User: The target is a bacterial metal/formaldehyde-sensitive transcriptional repressor.

Target sequence: MHTQQEKEKLLGRIRRIGGQVKAVETALDKGAECADVLHALTAARGAMNSLIVEVLEDHVRLHILDPDERPGTPKAEATQELLDVMRTYLR

Starting minibinder: SKMLADYKAERKQLVKNKKMLKKDNPTIGKRLGGDEEAAKVQKLMLERIQTMIDQVTADYDVLKAWEDAKNN

Backbone model:
């Protein structure tokens, strides 16, 4: 269940990034100025960076946290702290 | 320009975040019992944030050069 819902969320984000890249192409074809093209490219890269962090979070949940681990164990708490610092510092 | 200021502020925040991550990682690693996969993830996190710093630095340099040339 986690994997299927996470996959669908990731695919949606990937498709949205594809739309952002297509929008850059369209803007360039219409003669947009360099600053506008750079702004659009920077926004697409920001979305890609955020997606990379989400994939890394999924890896942590799958390979460090036991899916059957009870809440509140020391390992579960330390794993959650790792996830928290990922979200806080990789922004 | 506003974009240049935004890149500069973002770089400053990322550098601060990297310092904080370097401070926090050893404590978290110890609490995870030296888990090898966690150590790999922590290394990737530091590499990731450095990549982000490099990207923003390059963006700033490119845009500044372009704006300087445009104003000639």
């Amino acid at each position: 269940m986690h994997t299927q819902q996470e996959k669908e969320k990731l695919l949606g984000r990937i498709r949205r990034i594809g739309g952002q890249v297509k929008a850059v192409e369209t803007a360039l074809d219409k003669g947009a100025e360099c600053a506008d093209v750079l702004h659009a490219l920077t926004a697409a890269r920001g979305a890609m960076n955020s997606l990379i962090v989400e994939v890394l979070e999924d890896h942590v949940r799958l390979h460090i946290l036991d899916p059957d681990e009870r809440p509140g164990t020391p390992k579960a708490e330390a794993t959650q702290e790792l996830l928290d610092v990922m979200r806080t510092y990789l922004r | 320009s506003k974009m240049l200021a935004d890149y500069k502020a973002e770089r400053k925040q990322l550098v601060k975040n990297k310092k904080m991550l370097k401070k926090d990682n050893p404590t978290i690693g110890k609490r995870l019992g030296g888990d090898e996969e966690a150590a790999k993830v922590q290394k990737l996190m530091l590499e990731r944030i450095q990549t982000m710093i490099d990207q923003v630095t390059a963006d700033y340099d490119v845009l500044k050069a372009w704006e300087d040339a445009k104003n000639n």

Model: Every structure and outcome here reflects a computational prediction, not a laboratory measurement.

User: Binder K70 forms a salt bridge with target E33. What does K70N do?

Model: Predicted binding is about the same, so the starting design stays. Neutral N70 makes no lasting target contact, which suggests this salt bridge is dispensable.

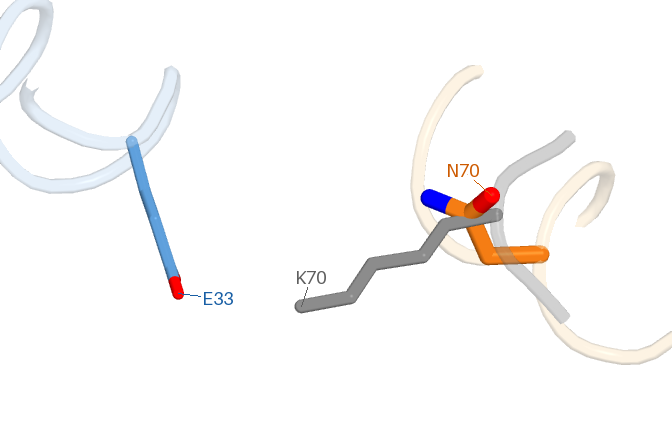
K70N near target E33, with the old side chain gray, the new one orange and the target blue. Only one of the repeated predictions is pictured each time, with dashes for its possible hydrogen bonds; the text follows the consensus of the predictions, so the two can differ.

User: Binder Y7 rests against target T42 and hydrogen-bonds to it, while L32 touches target A78. What about Y7R with L32Q?

Model: This mutant is predicted to bind much more weakly, with no reliable placement on the target. Both substitutions make the binder's surface more polar, but their effects cannot be separated.

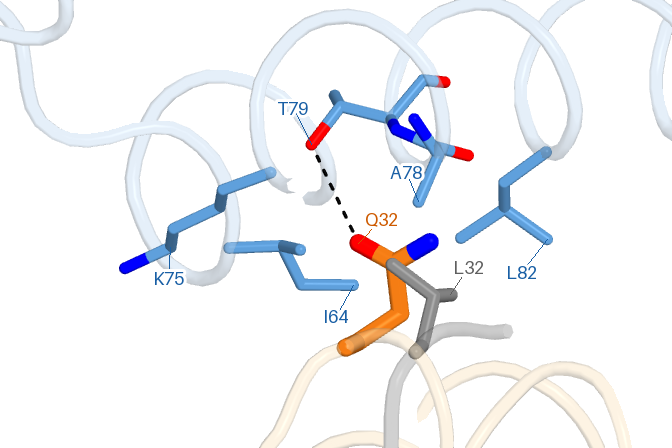
L32Q with target I64, K75, A78, T79 and L82.

User: And L32I with M45W? Binder L32 meets target A78, and M45 lies against target L82, V85, M86 and L90.

Model: The pair is predicted to bind far more weakly, and its pose is uncertain. Tryptophan may be too bulky for a site that accommodates flexible methionine, though branched isoleucine could also fit poorly.

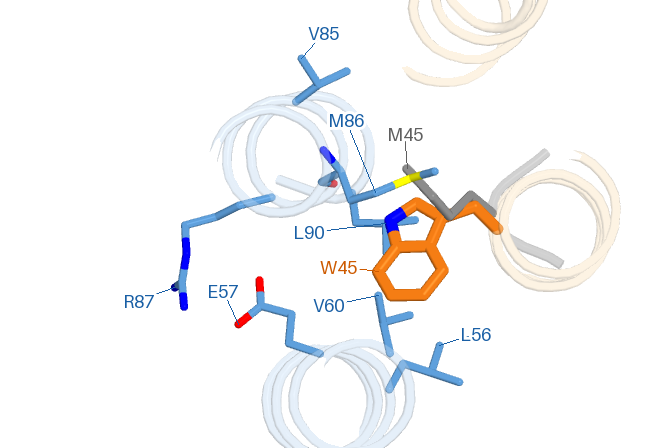
M45W with target L56, E57, V60, V85, M86, R87 and L90.

User: Binder I28 contacts target E81, L82 and V85, and M52 contacts target L90. How do I28N and M52S fare together?

Model: They are predicted to bind more weakly. N28 loses hold of the target, while S52 hydrogen-bonds to the backbone of target R91. That bond probably cannot make up for the lost hydrophobic packing.

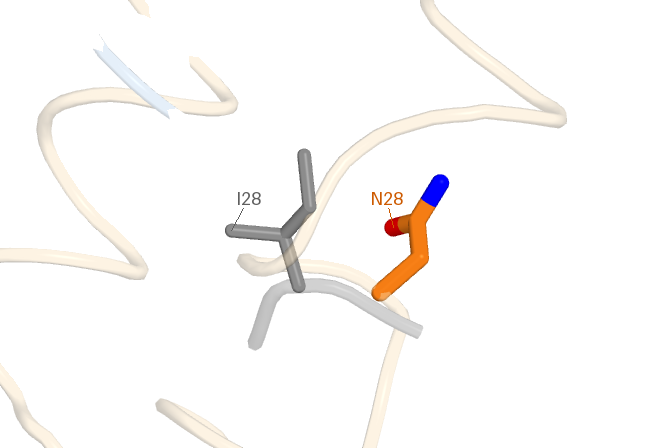
I28N with the old binder overlaid on the new pose and no target residue near enough to draw.

User: What about Y7N with E37D? Binder Y7 bonds to target T42, and E37 leans on target I64.

Model: The prediction hardly changes, so the starting design remains the best design so far. N7 has no persistent target contact, while D37 keeps target I64 and hydrogen-bonds to target H59. Either both are tolerated or their effects cancel.

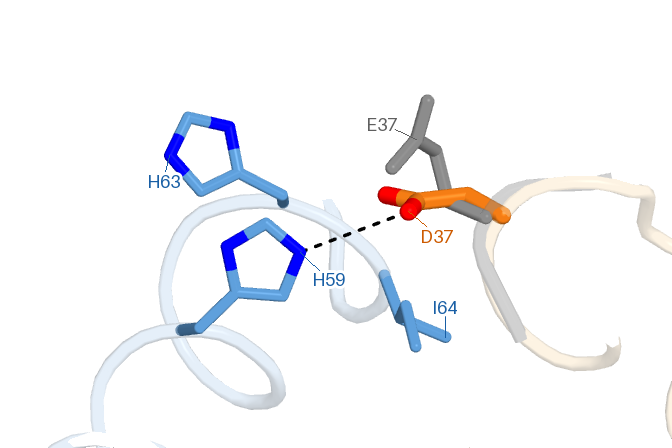
E37D with target H59, H63 and I64.

User: Binder R48 hydrogen-bonds to target N49 and touches I52, and binder D59 forms a salt bridge with target R45. What happens with R48E and D59L?

Model: Binding is predicted to stay similar, and neither is kept. E48 lies against target I52 and L90, and L59 against target R45. Binder E10 now pairs with that arginine, perhaps replacing the lost salt bridge.

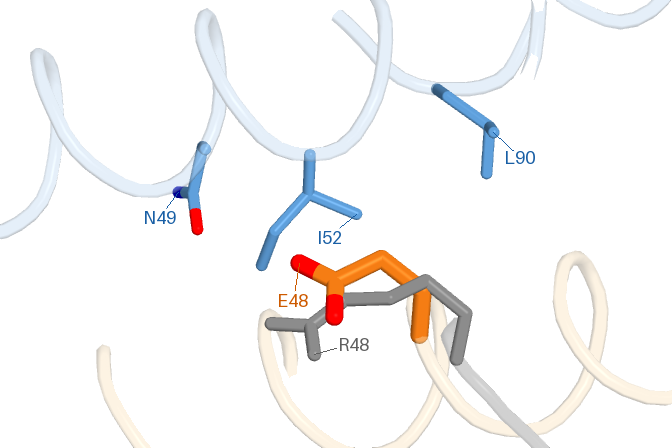
R48E with target N49, I52 and L90.

User: Binder Q42 only grazes target L82, and W66 sits against target C34. What do Q42K and W66Y do?

Model: This mutant is predicted to bind much more weakly and has no dependable pose. The smaller ring or the added charge could be responsible, but there are no trustworthy contacts to settle it.

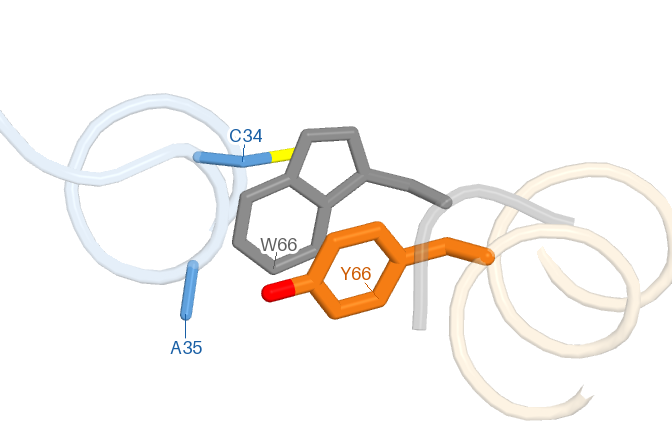
W66Y with target C34 and A35.

User: What about Y7L alone, replacing the binder tyrosine that contacts target T42?

Model: Predicted binding is essentially unchanged, so it is not adopted. L7 makes no stable contact, suggesting that, as with Y7N, the tyrosine's hydrogen bond is expendable.

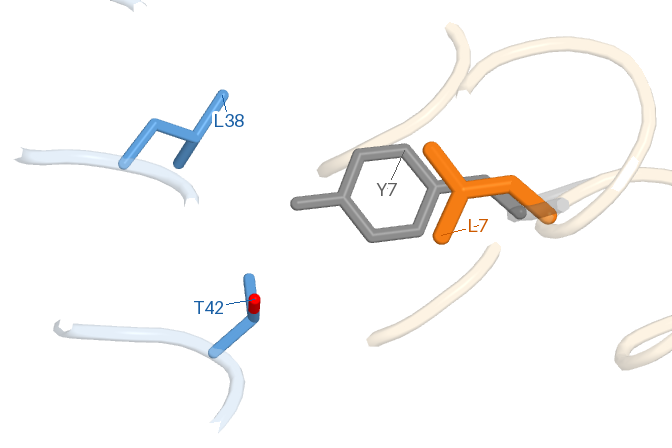
Y7L with target L38 and T42.

User: Binder M20 touches target Y89, and I28 covers target E81, L82 and V85. How about M20L with I28K?

Model: The mutant is predicted to bind more weakly. L20 still reaches target Y89, but K28 disengages and binder P26 takes its place. As with I28N, a polar side chain seems ill suited to this largely hydrophobic patch, although neither substitution appears alone.

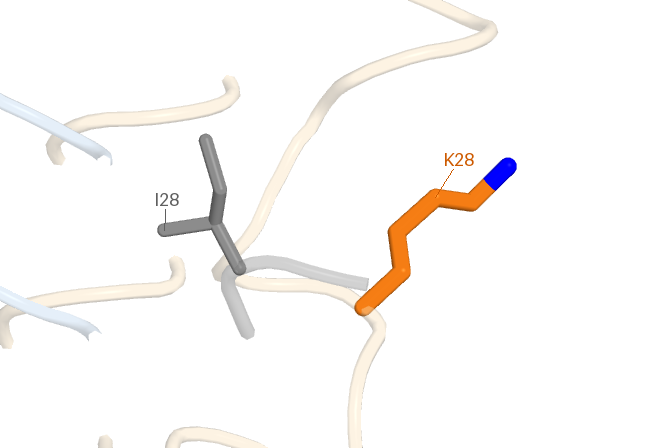
I28K with the old binder overlaid on the new pose and no target residue within drawing range.

User: And Y7F with R48K? Binder Y7 contacts target T42, and R48 contacts target N49 and I52.

Model: Together they are predicted to bind more tightly, making this the best design so far. F7 nestles against target L38 and T42. K48 keeps the hydrogen bond to target N49 and fits against both N49 and I52. Improved packing at either site could explain the gain.

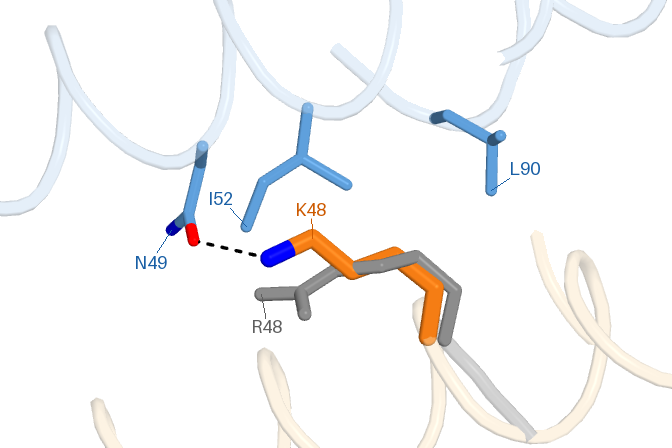
R48K with target N49, I52 and L90.

User: In that design, binder D24 just brushes target V85 and Y89, and D54 has no regular target contact. What do D24H and D54E add?

Model: This mutant is predicted to bind more tightly still, and both substitutions carry forward. H24 settles against target V85 and Y89, while E54 stays out of contact. A ring plausibly suits that nonpolar surface better than a carboxylate, though E54 might help by favoring the helix.

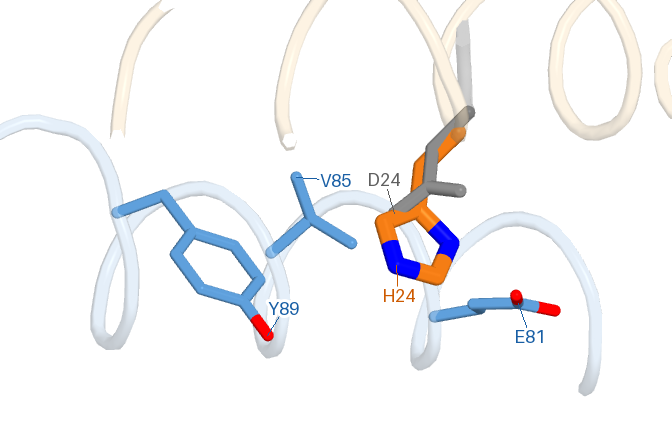
D24H with target E81, V85 and Y89.

User: Binder N17 now touches target Y89 and hydrogen-bonds to the backbone of target R91, while K70 pairs with target E33. What about N17G and K70R?

Model: They are predicted to bind more weakly than the best design so far. R70 preserves the salt bridge, but G17 loses the hydrogen bond and scarcely reaches target Y89. Glycine is the likelier cause, since it lacks a side chain and can loosen a helix.

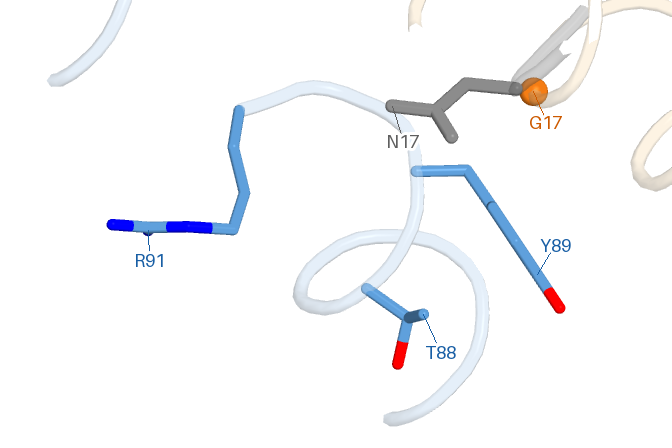
N17G with target T88, Y89 and R91.

User: Binder V41 meets target L56 and V60, and W66 meets target C34. How does V41Y with W66F turn out?

Model: It is predicted to bind far more weakly. Y41 hydrogen-bonds to target H59 and spreads across V60, H63 and I64, while F66 loses contact. Despite its added contacts, tyrosine may crowd the interface. Losing tryptophan, as in the W66Y mutant, may also be costly.

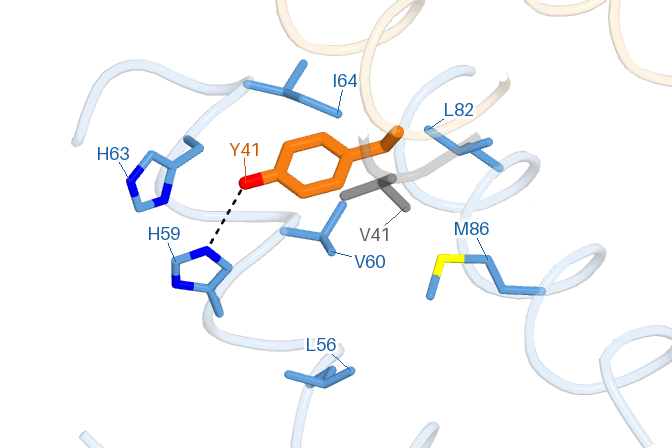
V41Y with target L56, H59, V60, H63, I64, L82 and M86.

User: Binder K48 hydrogen-bonds to target N49 and lies beside I52 and L90. What does K48Q do alone?

Model: The mutant is predicted to bind more tightly and becomes the best design so far. Q48 retains the hydrogen bond and the contacts with target I52 and L90. These similar contacts don't explain the gain, but a neutral amide may be easier to bury there than a charge.

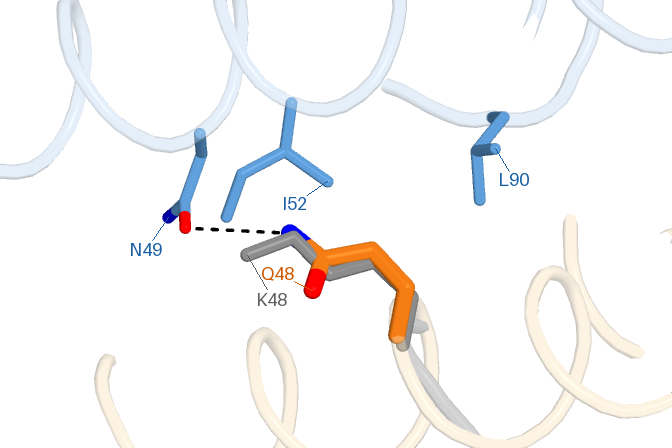
K48Q with target N49, I52 and L90.

User: Binder M3 rests on target A35 and H39, and L32 on target A78. What about M3S with L32F?

Model: There is little predicted difference, so neither is retained. S3 lets go of the target, while F32 reaches target I64, A78, T79 and L82. The extra packing may simply offset the loss.

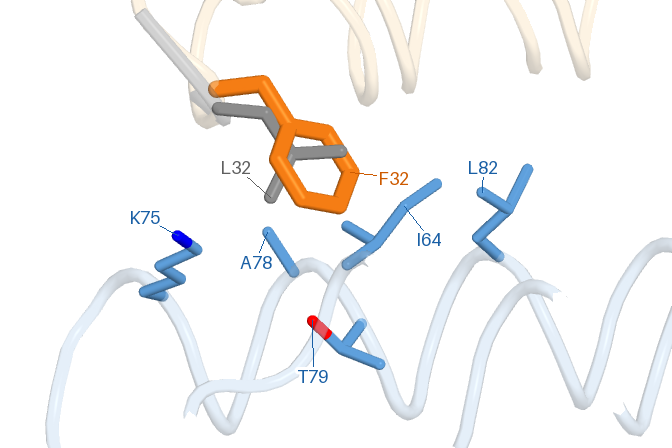
L32F with target I64, K75, A78, T79 and L82.

User: Binder L21 touches target Y89, while E37 hydrogen-bonds to target H59 and contacts I64. What happens with L21H and E37Q?

Model: This pair is predicted to bind much more weakly. H21 contacts target V85 and Y89 and hydrogen-bonds to the Y89 backbone, which binder N17 no longer does. Q37 keeps target I64 but loses the bond to H59. Histidine may disturb the fit around Y89, or position 37 may need an acid.

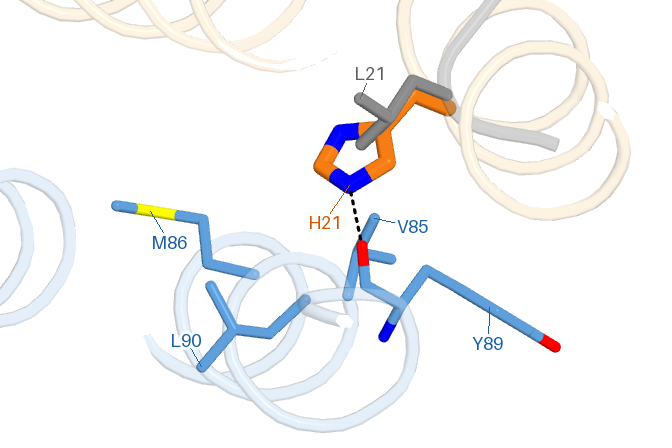
L21H with target V85, M86, Y89 and L90.

User: Which design is best overall?

Model: The K48Q mutant, which differs from the start by Y7F, D24H, R48Q and D54E. It is predicted to bind much more tightly than the starting design, with a confidently modelled interface.

Final sequence: SKMLADFKAERKQLVKNKKMLKKHNPTIGKRLGGDEEAAKVQKLMLEQIQTMIEQVTADYDVLKAWEDAKNN

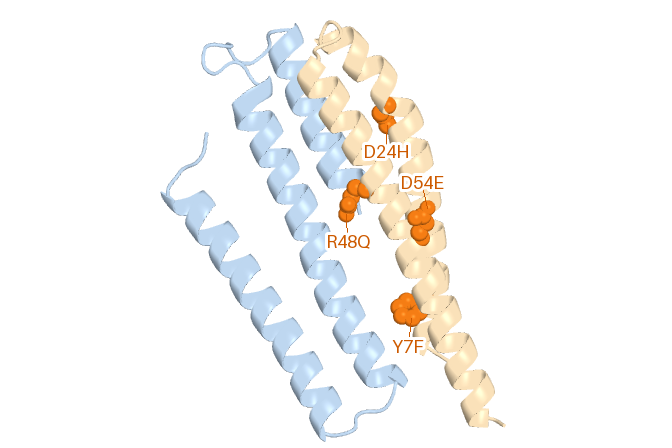
The final complex, with the target pale blue, the binder pale orange and side chains differing from the start as orange spheres.

User: What does this target want from a binder?

Model: The predictions favor hydrophobic coverage of target L82, V85, M86 and L90, supplied by binder I28, V41 and M45. Around target Y89, they favor binder M20, L21 and H24, with N17 hydrogen-bonding to the target backbone. The clearest single preference is neutral glutamine over lysine at binder position 48, facing target N49.

They also favor keeping binder W66 against target C34 and an acid at position 37 near target H59. Binder F7 suits target L38 and T42, though that position tolerates smaller residues, and the salt bridge from binder K70 appears optional.

The predictions disfavor polar residues at binder position 28, large rings at 41 and 45, glycine at 17 and histidine at 21. These warnings all come from paired substitutions, so each individual assignment remains an inference.